The target is a DUF6634 family protein from Cognatishimia.

Target sequence: MNDRLVLNEIDYALDILRDIVEVKRSKNLGYAPTIHKWITVKTGARVALWGQVTGHPERIEQDVMTSPLFYIDPEAGYARTRSRWYWLGKPLRDENDQSHEAMVFGPDSVEVPLEEAISDTRMIPSLLLIQVEILGDEHRSERVREIQKQWLK

Starting minibinder sequence: NFIENRKRLIELANKLNTAFGISEPLYPIVDEPLPDYVDPEEAEKEFEELLKKVPESDKVLRDVIKHFLKKLKRFIAWLRRQAQ

Modelled complex:
Amino acid sequence: MNDRLVLNEIDYALDILRDIVEVKRSKNLGYAPTIHKWITVKTGARVALWGQVTGHPERIEQDVMTSPLFYIDPEAGYARTRSRWYWLGKPLRDENDQSHEAMVFGPDSVEVPLEEAISDTRMIPSLLLIQVEILGDEHRSERVREIQKQWLK
Amino acid sequence: NFIENRKRLIELANKLNTAFGISEPLYPIVDEPLPDYVDPEEAEKEFEELLKKVPESDKVLRDVIKHFLKKLKRFIAWLRRQAQ
């Protein structure tokens, strides 16, 4: 793999993680669309949101599969995908919805429990750190370690 | 040791991702041929052996290994139920 392409992907992820840390601290997303009746979906090795998005005054609600999920906080009511922040409206599944067939979107695209999506996204900084450490990039390793400390607060 | 254990984790995670889609590496760093088939119980054993090698002080790597083990154990339990 081209080293510059790898570093670019690492830097994109770092920027997203820093943005998440700042929003956790400030509680300020700025403007963001809202996703309603949402679920968490595994698409290949990644997790995304699927639901109905509103947030453009001239647009109708549409079913959307988001870009890969980096962070979701259902109690605070927001999530970050690779592309943007979303306010979380009412989820499709409520707490009493215990035994229902997972929605299937394709051969490698299926609904997963919210708890699995939370667990997977919470591991992203550790996975990034491991990969940066393998590259021997101490500057980026230190940045990810800083994010990890702030992430856990 | 420190780097070798991390490379081993990425190798194991890529195998799970390829075979079952149950891992989330940001990108592969180790360039290895991917197998046509992965035995999930053998994969579990490989993760457990790696966890034994990782020092208790390396919480980052151990937490990631435990995360994958949890997902893999859940997947294996699901497979056993489907076989009945």

Every structure and outcome here is a computational prediction, and none has been measured in a laboratory.

Trial 1 makes F2W + I22A + E24D + L61Y in the binder. F2 and L61 rest against the target's E133 and I130, I22 grazes its K42, and E24 lies near its like-charged D120. Predicted binding is sharply reduced. The variant has no reliable placement on the target. Larger aromatics may crowd the contact with the target helix, but no single mutation can be blamed.

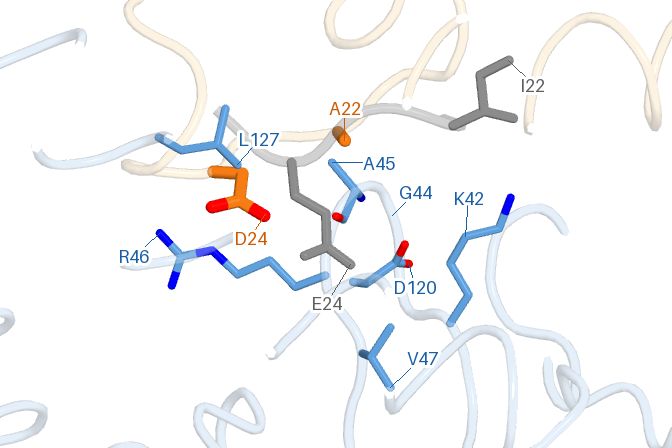
E24D and I22A, overlaid on the earlier pose near target K42, R46 and D120, with old side chains gray, new ones orange and target residues blue. Here and below, any dashes link polar atoms that lie close in one sampled model; the text counts only contacts that most of the models share.

Trial 2 is I3V + L9Q + G21A + F68L. I3 skims target E133 and I134, L9 and F68 meet target I130 and L127, and the G21 backbone hydrogen-bonds to target K42. The calculation strongly disfavors the set and finds no dependable pose. A polar residue at 9 and a smaller one at 68 could both weaken the cover over the target's hydrophobic side chains.

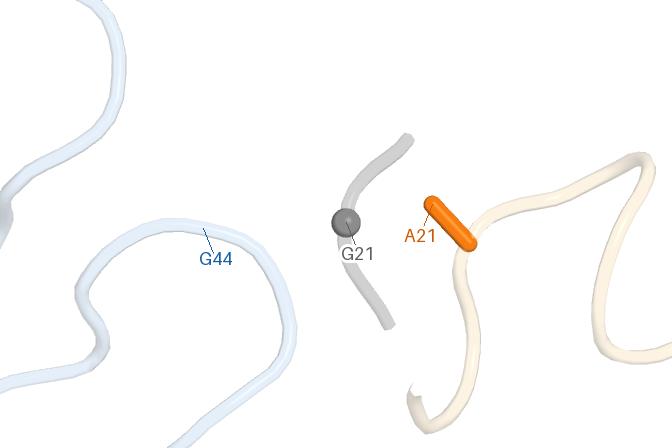
G21A beside target G44.

Trial 3 pairs K7M + H67N. K7 leans on target I134, while H67 hydrogen-bonds to target S119 and D120 and lies against M123. The pair is predicted to be very harmful, leaving the docking uncertain. Asparagine can form hydrogen bonds, but may lack the reach and flat surface of the histidine ring.

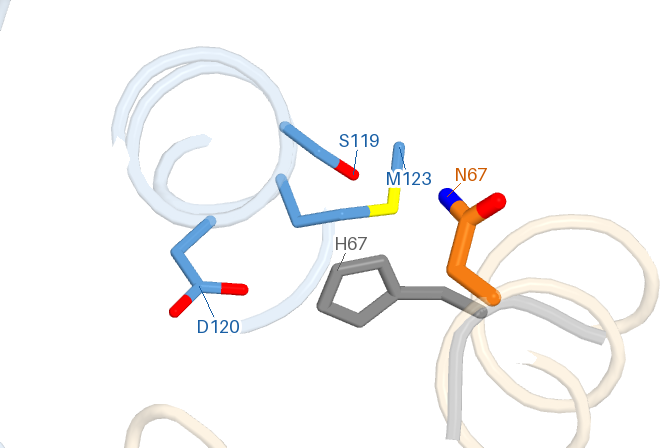
H67N overlaid on the earlier pose, with target S119, D120 and M123.

Trial 4 tries L9Y + L26D + V64I + K71N. L9 touches target I130, L26 touches target L128, V64 sits on target S126 and I130, and K71 forms a salt bridge with target D120. These mutations are predicted to impair binding severely, and no trustworthy complex emerges. Removing the lysine's charge and putting an acid beside a target leucine are both plausible costs.

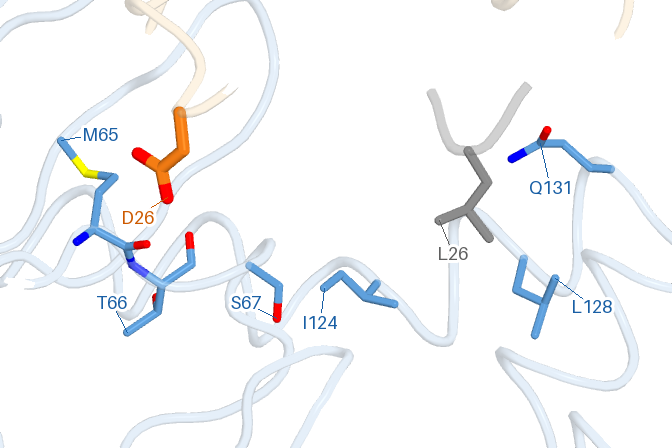
L26D overlaid on the earlier pose, near target I124, L128 and Q131.

Trial 5 combines L9V + L26F + Y27H + K71Y. The original residues contact the target's I130, L128, Q131 and D120, respectively, with Y27 also making a backbone hydrogen bond. Predicted binding drops steeply. The binder shifts: F26 still meets target L128 and Y71 finds target E116, but V9 hardly reaches I130 and H27 has no consistent partner. The new aromatic contact apparently cannot make up for the lost salt bridge and thinner packing.

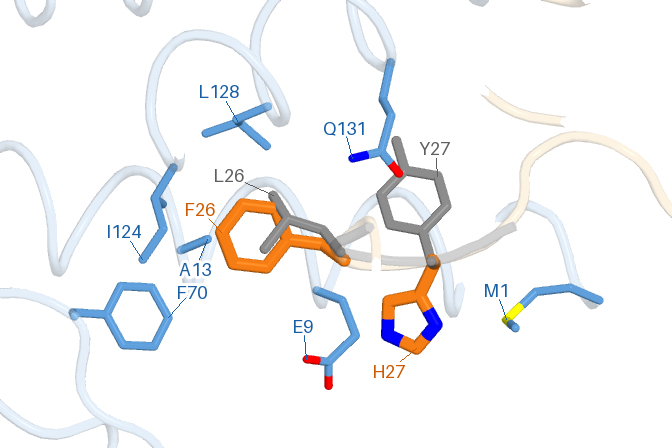
L26F and Y27H among target residues including I124, L128 and Q131.

Trial 6 makes F2K + V64H, where F2 lies against target E133 and V64 against target S126 and I130. The calculation disfavors this by a wide margin. K2 fails to pair with E133 despite its opposite charge. H64 touches target M123, S126, L127 and I130 and hydrogen-bonds to S126, but the pose moves and binder R6 loses its packing against E133. A bulky, polar ring may fit poorly on this mostly hydrophobic patch.

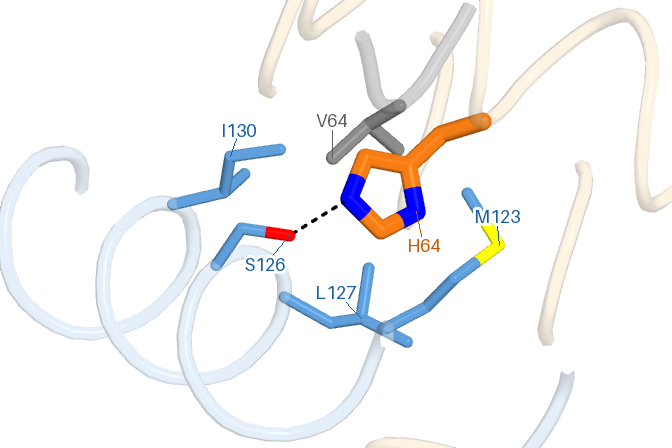
V64H facing target M123, S126, L127 and I130.

Trial 7 is L26I + L61M, at leucines that touch target L128 and I130, respectively. Predicted binding is essentially unchanged, and the starting sequence remains the working design. M61 keeps the I130 contact and I26 moves to target I124. Binder P25 gains target L127, while Y27 stops packing against target Q131. Both positions seem to tolerate a hydrophobic residue of similar size.

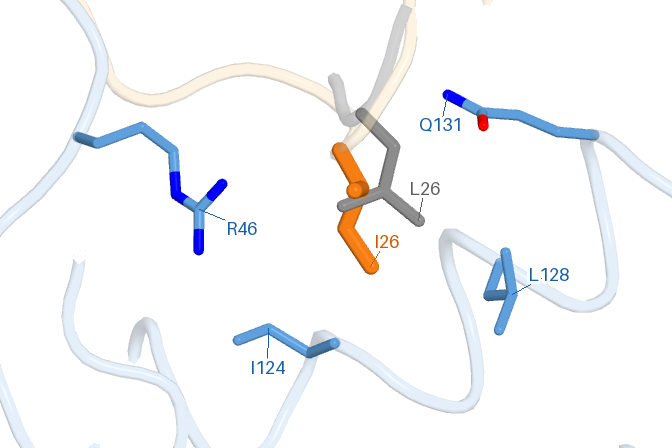
L26I with target R46, I124, L128 and Q131.

Trial 8 tests L9S + E24D. L9 rests on target I130, and E24 sits close to the target's acidic D120. The combination is predicted to be highly harmful. In a displaced pose, S9 loses touch with the target, D24 only brushes target R46, and binder H67 gives up its hydrogen bond to target S119. Serine may leave a gap where leucine supported the interface or the binder's own fold.

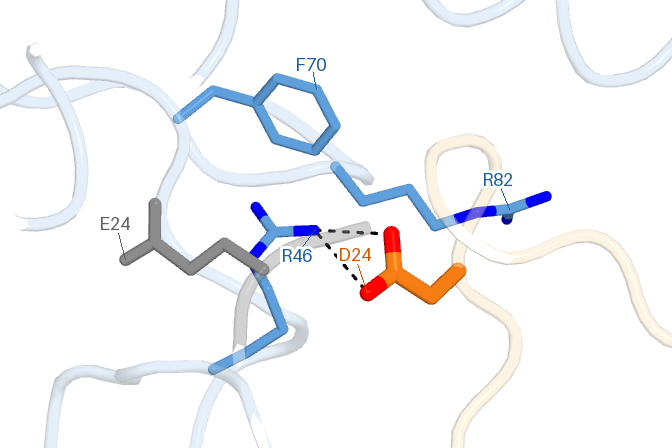
E24D near target R46, F70 and R82, with the old binder overlaid on the new pose.

Trial 9 introduces F2K + N17W + G21L + V64I. F2 contacts target E133, N17 target A45, the G21 backbone target K42, and V64 target S126 and I130. Predicted binding is reduced. I64 spreads onto target M123 and L127 as well, but K2 and L21 make no lasting contact and W17 scarcely meets A45. The losses at 2 and 21 may outweigh the wider packing, if that packing helps at all.

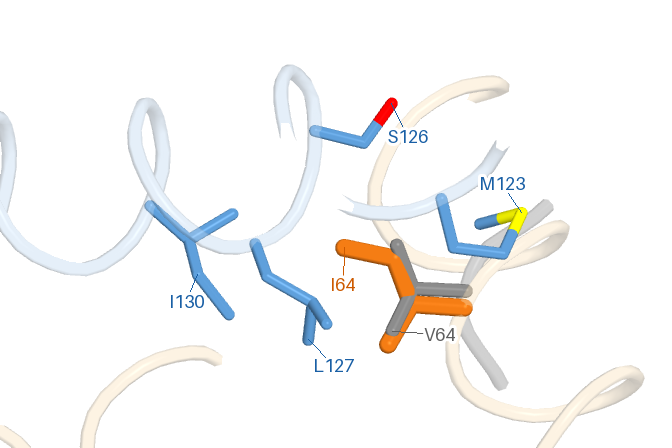
V64I against target M123, S126, L127 and I130.

Trial 10 makes I3F + H67N. I3 is at the fringe of target E133 and I134, and H67 engages target S119, D120 and M123. The pair is predicted to impair binding greatly, with no credible docking. H67N has now given this result with two different partners, which suggests that the histidine matters, although it is never changed alone.

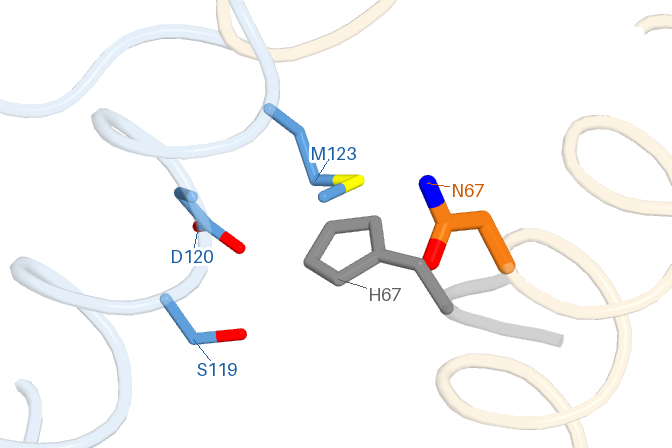
H67N beside target S119, D120 and M123, overlaid on the earlier pose.

Trial 11 is F20E + W78K, replacing two aromatics that have no regular contact with the target. Predicted binding is improved, and this becomes the working design. E20 forms a salt bridge with target K42, while K78 stays clear of the interface. Binder I22 settles onto target G44 and A45, N17 loosens from A45, and E24 no longer sits by target D120. The new charge pair and the eased repulsion are likely reasons, though W78K could contribute through the binder's own structure.

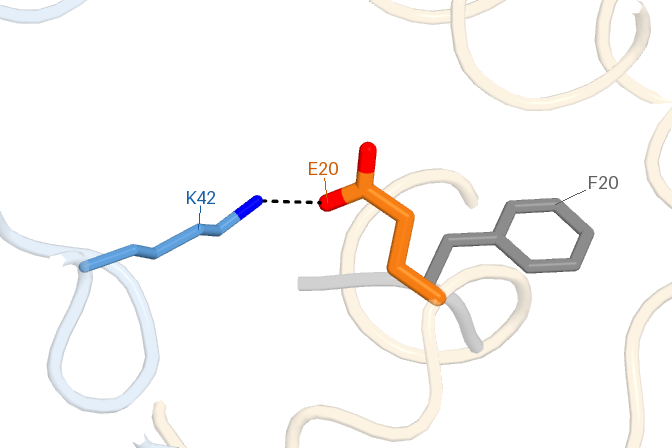
F20E with target K42.

Trial 12 applies L26Y + Y27E + F68W + K71I. In the working design, L26 grazes target L127, Y27 lies against target A13, R46 and F70, F68 covers L127, and K71 pairs with target D120 while close to the like-charged K42. The calculation comes down heavily against the variant. The binder moves, Y26 and E27 find no stable partners, and W68 and I71 make only glancing contacts. Losing both the aromatic packing and the D120 salt bridge probably costs more than relief from K42 returns.

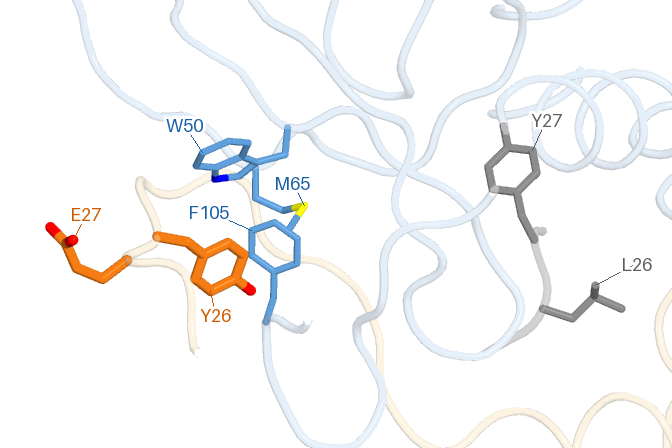
Y27E and L26Y near target W50, M65 and F105, with the old binder overlaid on the new pose.

Trial 13 changes the binder's loop with P28M + I29V. P28 touches target L128 and Q131, with a backbone hydrogen bond to the latter, and I29 brushes target V6. This is predicted to be harmful. The pose shifts, M28 keeps only a faint contact with Q131, V29 loses contact, and the backbone bond passes to binder L26. Proline's rigidity may help hold the loop in shape.

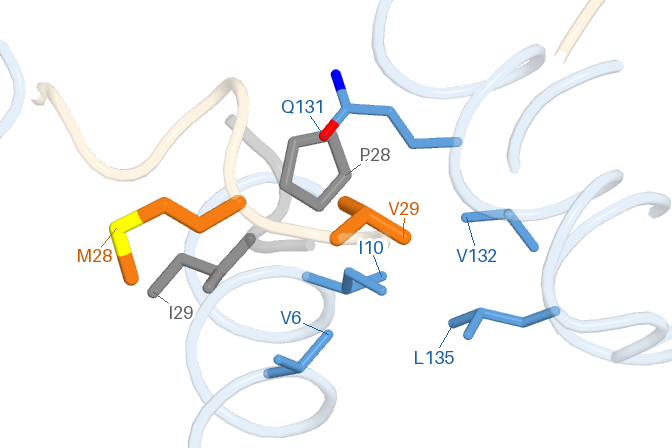
I29V and P28M near target V6, Q131 and L135, with the old binder overlaid on the new pose.

Trial 14 tries L26V + P28D + L61R + D63N. L26 and D63 lightly touch target L127 and M123, P28 meets target L128 and Q131, and L61 lies on target I130. Predicted binding is greatly reduced, and the complex cannot be placed with confidence. Charges at 28 and 61 would face hydrophobic surface, which may explain why arginine fares so differently from the earlier methionine at 61.

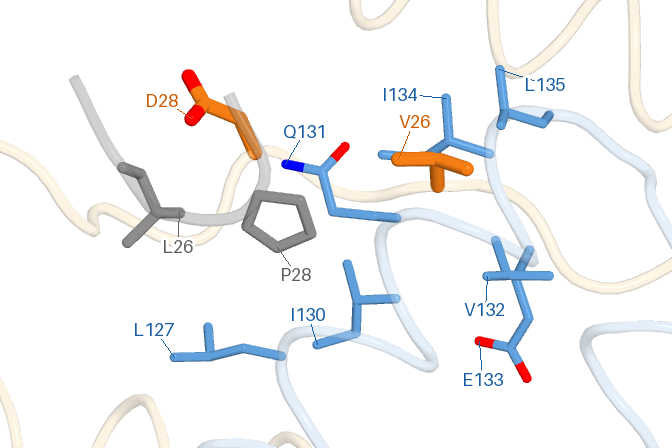
P28D and L26V overlaid on the earlier pose, near target L127, Q131 and L135.

Trial 15 is F2L + I3A + I22E + Y27W. F2 and, more loosely, I3 adjoin target E133, I22 rests on target G44 and A45, and Y27 contacts target A13, R46 and F70. The set is strongly disfavored by the calculation. Yet W27 adds hydrogen bonds to target E9 and Q131, and E22 forms a salt bridge with target K42, albeit near the acidic target D108. Meanwhile L2 and A3 disengage and binder I10 leaves target I130. Gains in the loop apparently do not compensate for loosening the first helix.

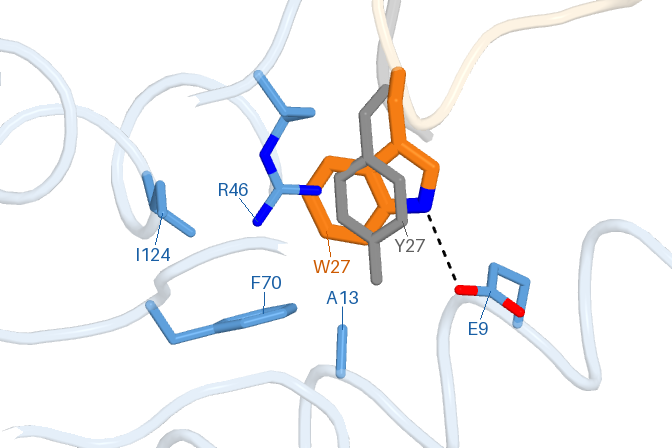
Y27W with target E9, A13, R46, F70 and I124.

Trial 16 makes F2I + E20D + E24T + V60P. F2 touches target E133, E20 pairs with target K42, E24 hydrogen-bonds to the backbone of target A45, and V60 sits on target S126 and L129. The mutations are predicted to do serious harm to binding. I2 and P60 lose contact, T24 only skims the surface, and D20 drops the salt bridge. Aspartate may be too short to reach K42, and proline may distort the binder's third helix.

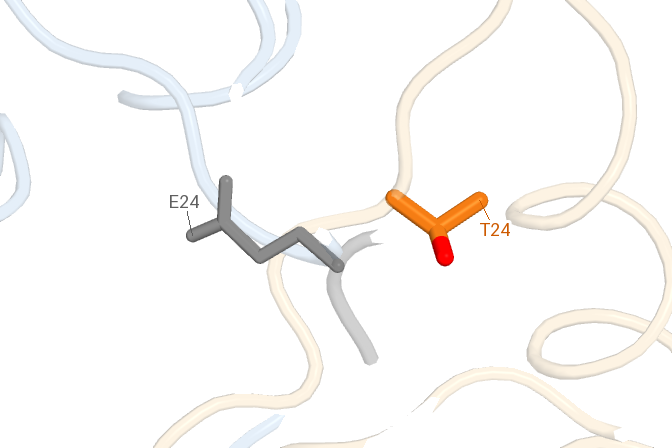
E24T, with the old binder overlaid on the new pose and no target residue near enough to be drawn.

Trial 17 combines I3T + R6W + K7F + E24R. I3 and K7 border target I134, R6 lies across target I130 and I134 while forming a salt bridge with E133, and E24 bonds to the backbone of target A45. Predicted binding falls dramatically, and no convincing pose remains. Tryptophan cannot reproduce arginine's charge pairing, a plausible cause among several.

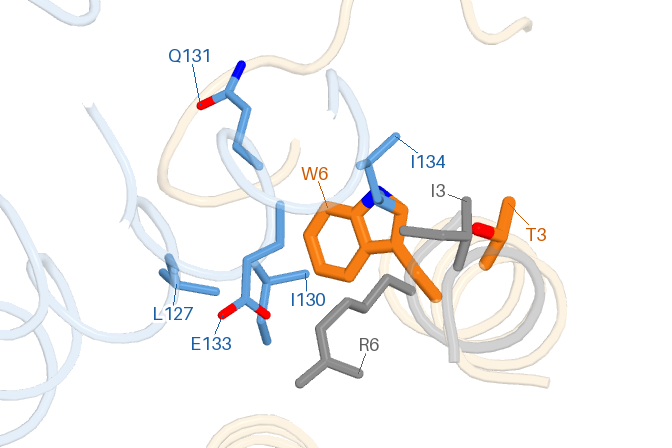
R6W and I3T near target I130, E133 and I134.

Trial 18 tests N17A + I22S + V64A + F75V. N17 brushes target A45, I22 rests on target G44 and A45, V64 touches target S126, L127 and I130, and F75 has no persistent target contact. The set is predicted to improve binding and becomes the working design. S22 hydrogen-bonds to the backbone of target A45, A17 and A64 touch only lightly, and V75 stays off the interface. Binder I10 gains target I134, while L9 loses target I130, Y27 loses target A13, and H67 loses its bond to target S119. Smaller side chains may let the helices seat better, but the credit belongs to the group.

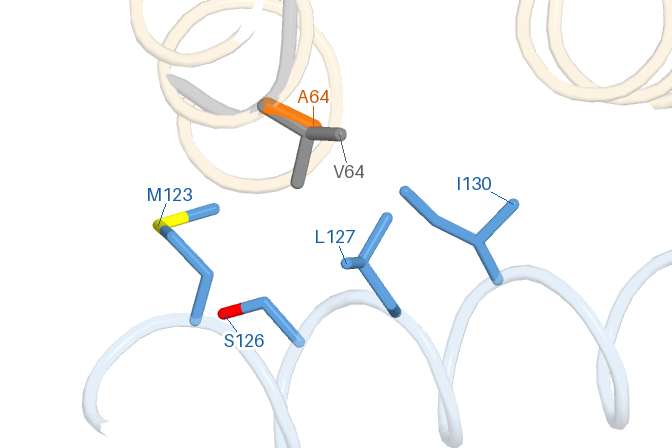
V64A facing target M123, S126, L127 and I130.

The best design overall carries F20E + W78K from trial 11 and N17A + I22S + V64A + F75V from trial 18. Its predicted binding is much improved over the start, and its interface is modelled with confidence.

Final sequence: NFIENRKRLIELANKLATAEGSSEPLYPIVDEPLPDYVDPEEAEKEFEELLKKVPESDKVLRDAIKHFLKKLKRVIAKLRRQAQ

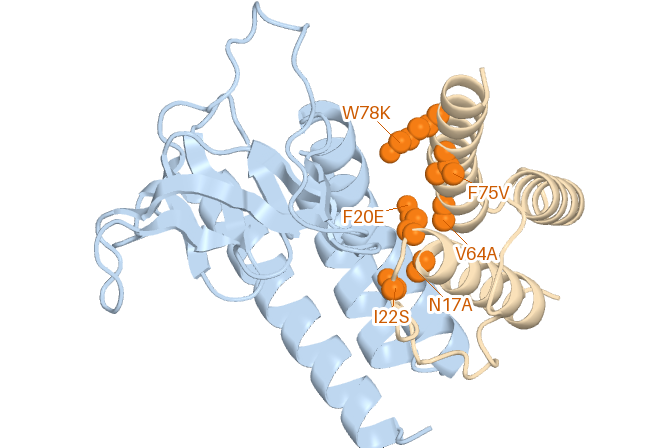
The whole final complex, with the target pale blue, the binder pale orange and the side chains that differ from the start as orange spheres.

The predictions favor a binder that covers the target's helical face at L127, L129, I130 and I134 with hydrophobic side chains, here I10, V60 and F68, while Y27 and I29 extend the cover to target Q131 and L135. Around that face they favor complementary charges: binder R6 for target E133, K71 for target D120, and a glutamate at 20 for target K42. They also favor keeping phenylalanine at binder position 2, histidine at 67 against target D120 and M123, and proline at 28. The best design has a small residue at 64 and a serine at 22 that bonds to the backbone of target A45.

The calculation disfavors variants that remove those salt bridges, loosen the first helix, enlarge position 64, replace L9, or put charges at binder positions 26 to 28 or 61, even when they add contacts elsewhere. Because every trial changes several residues, these preferences are inferred from combinations and remain tentative for any single position.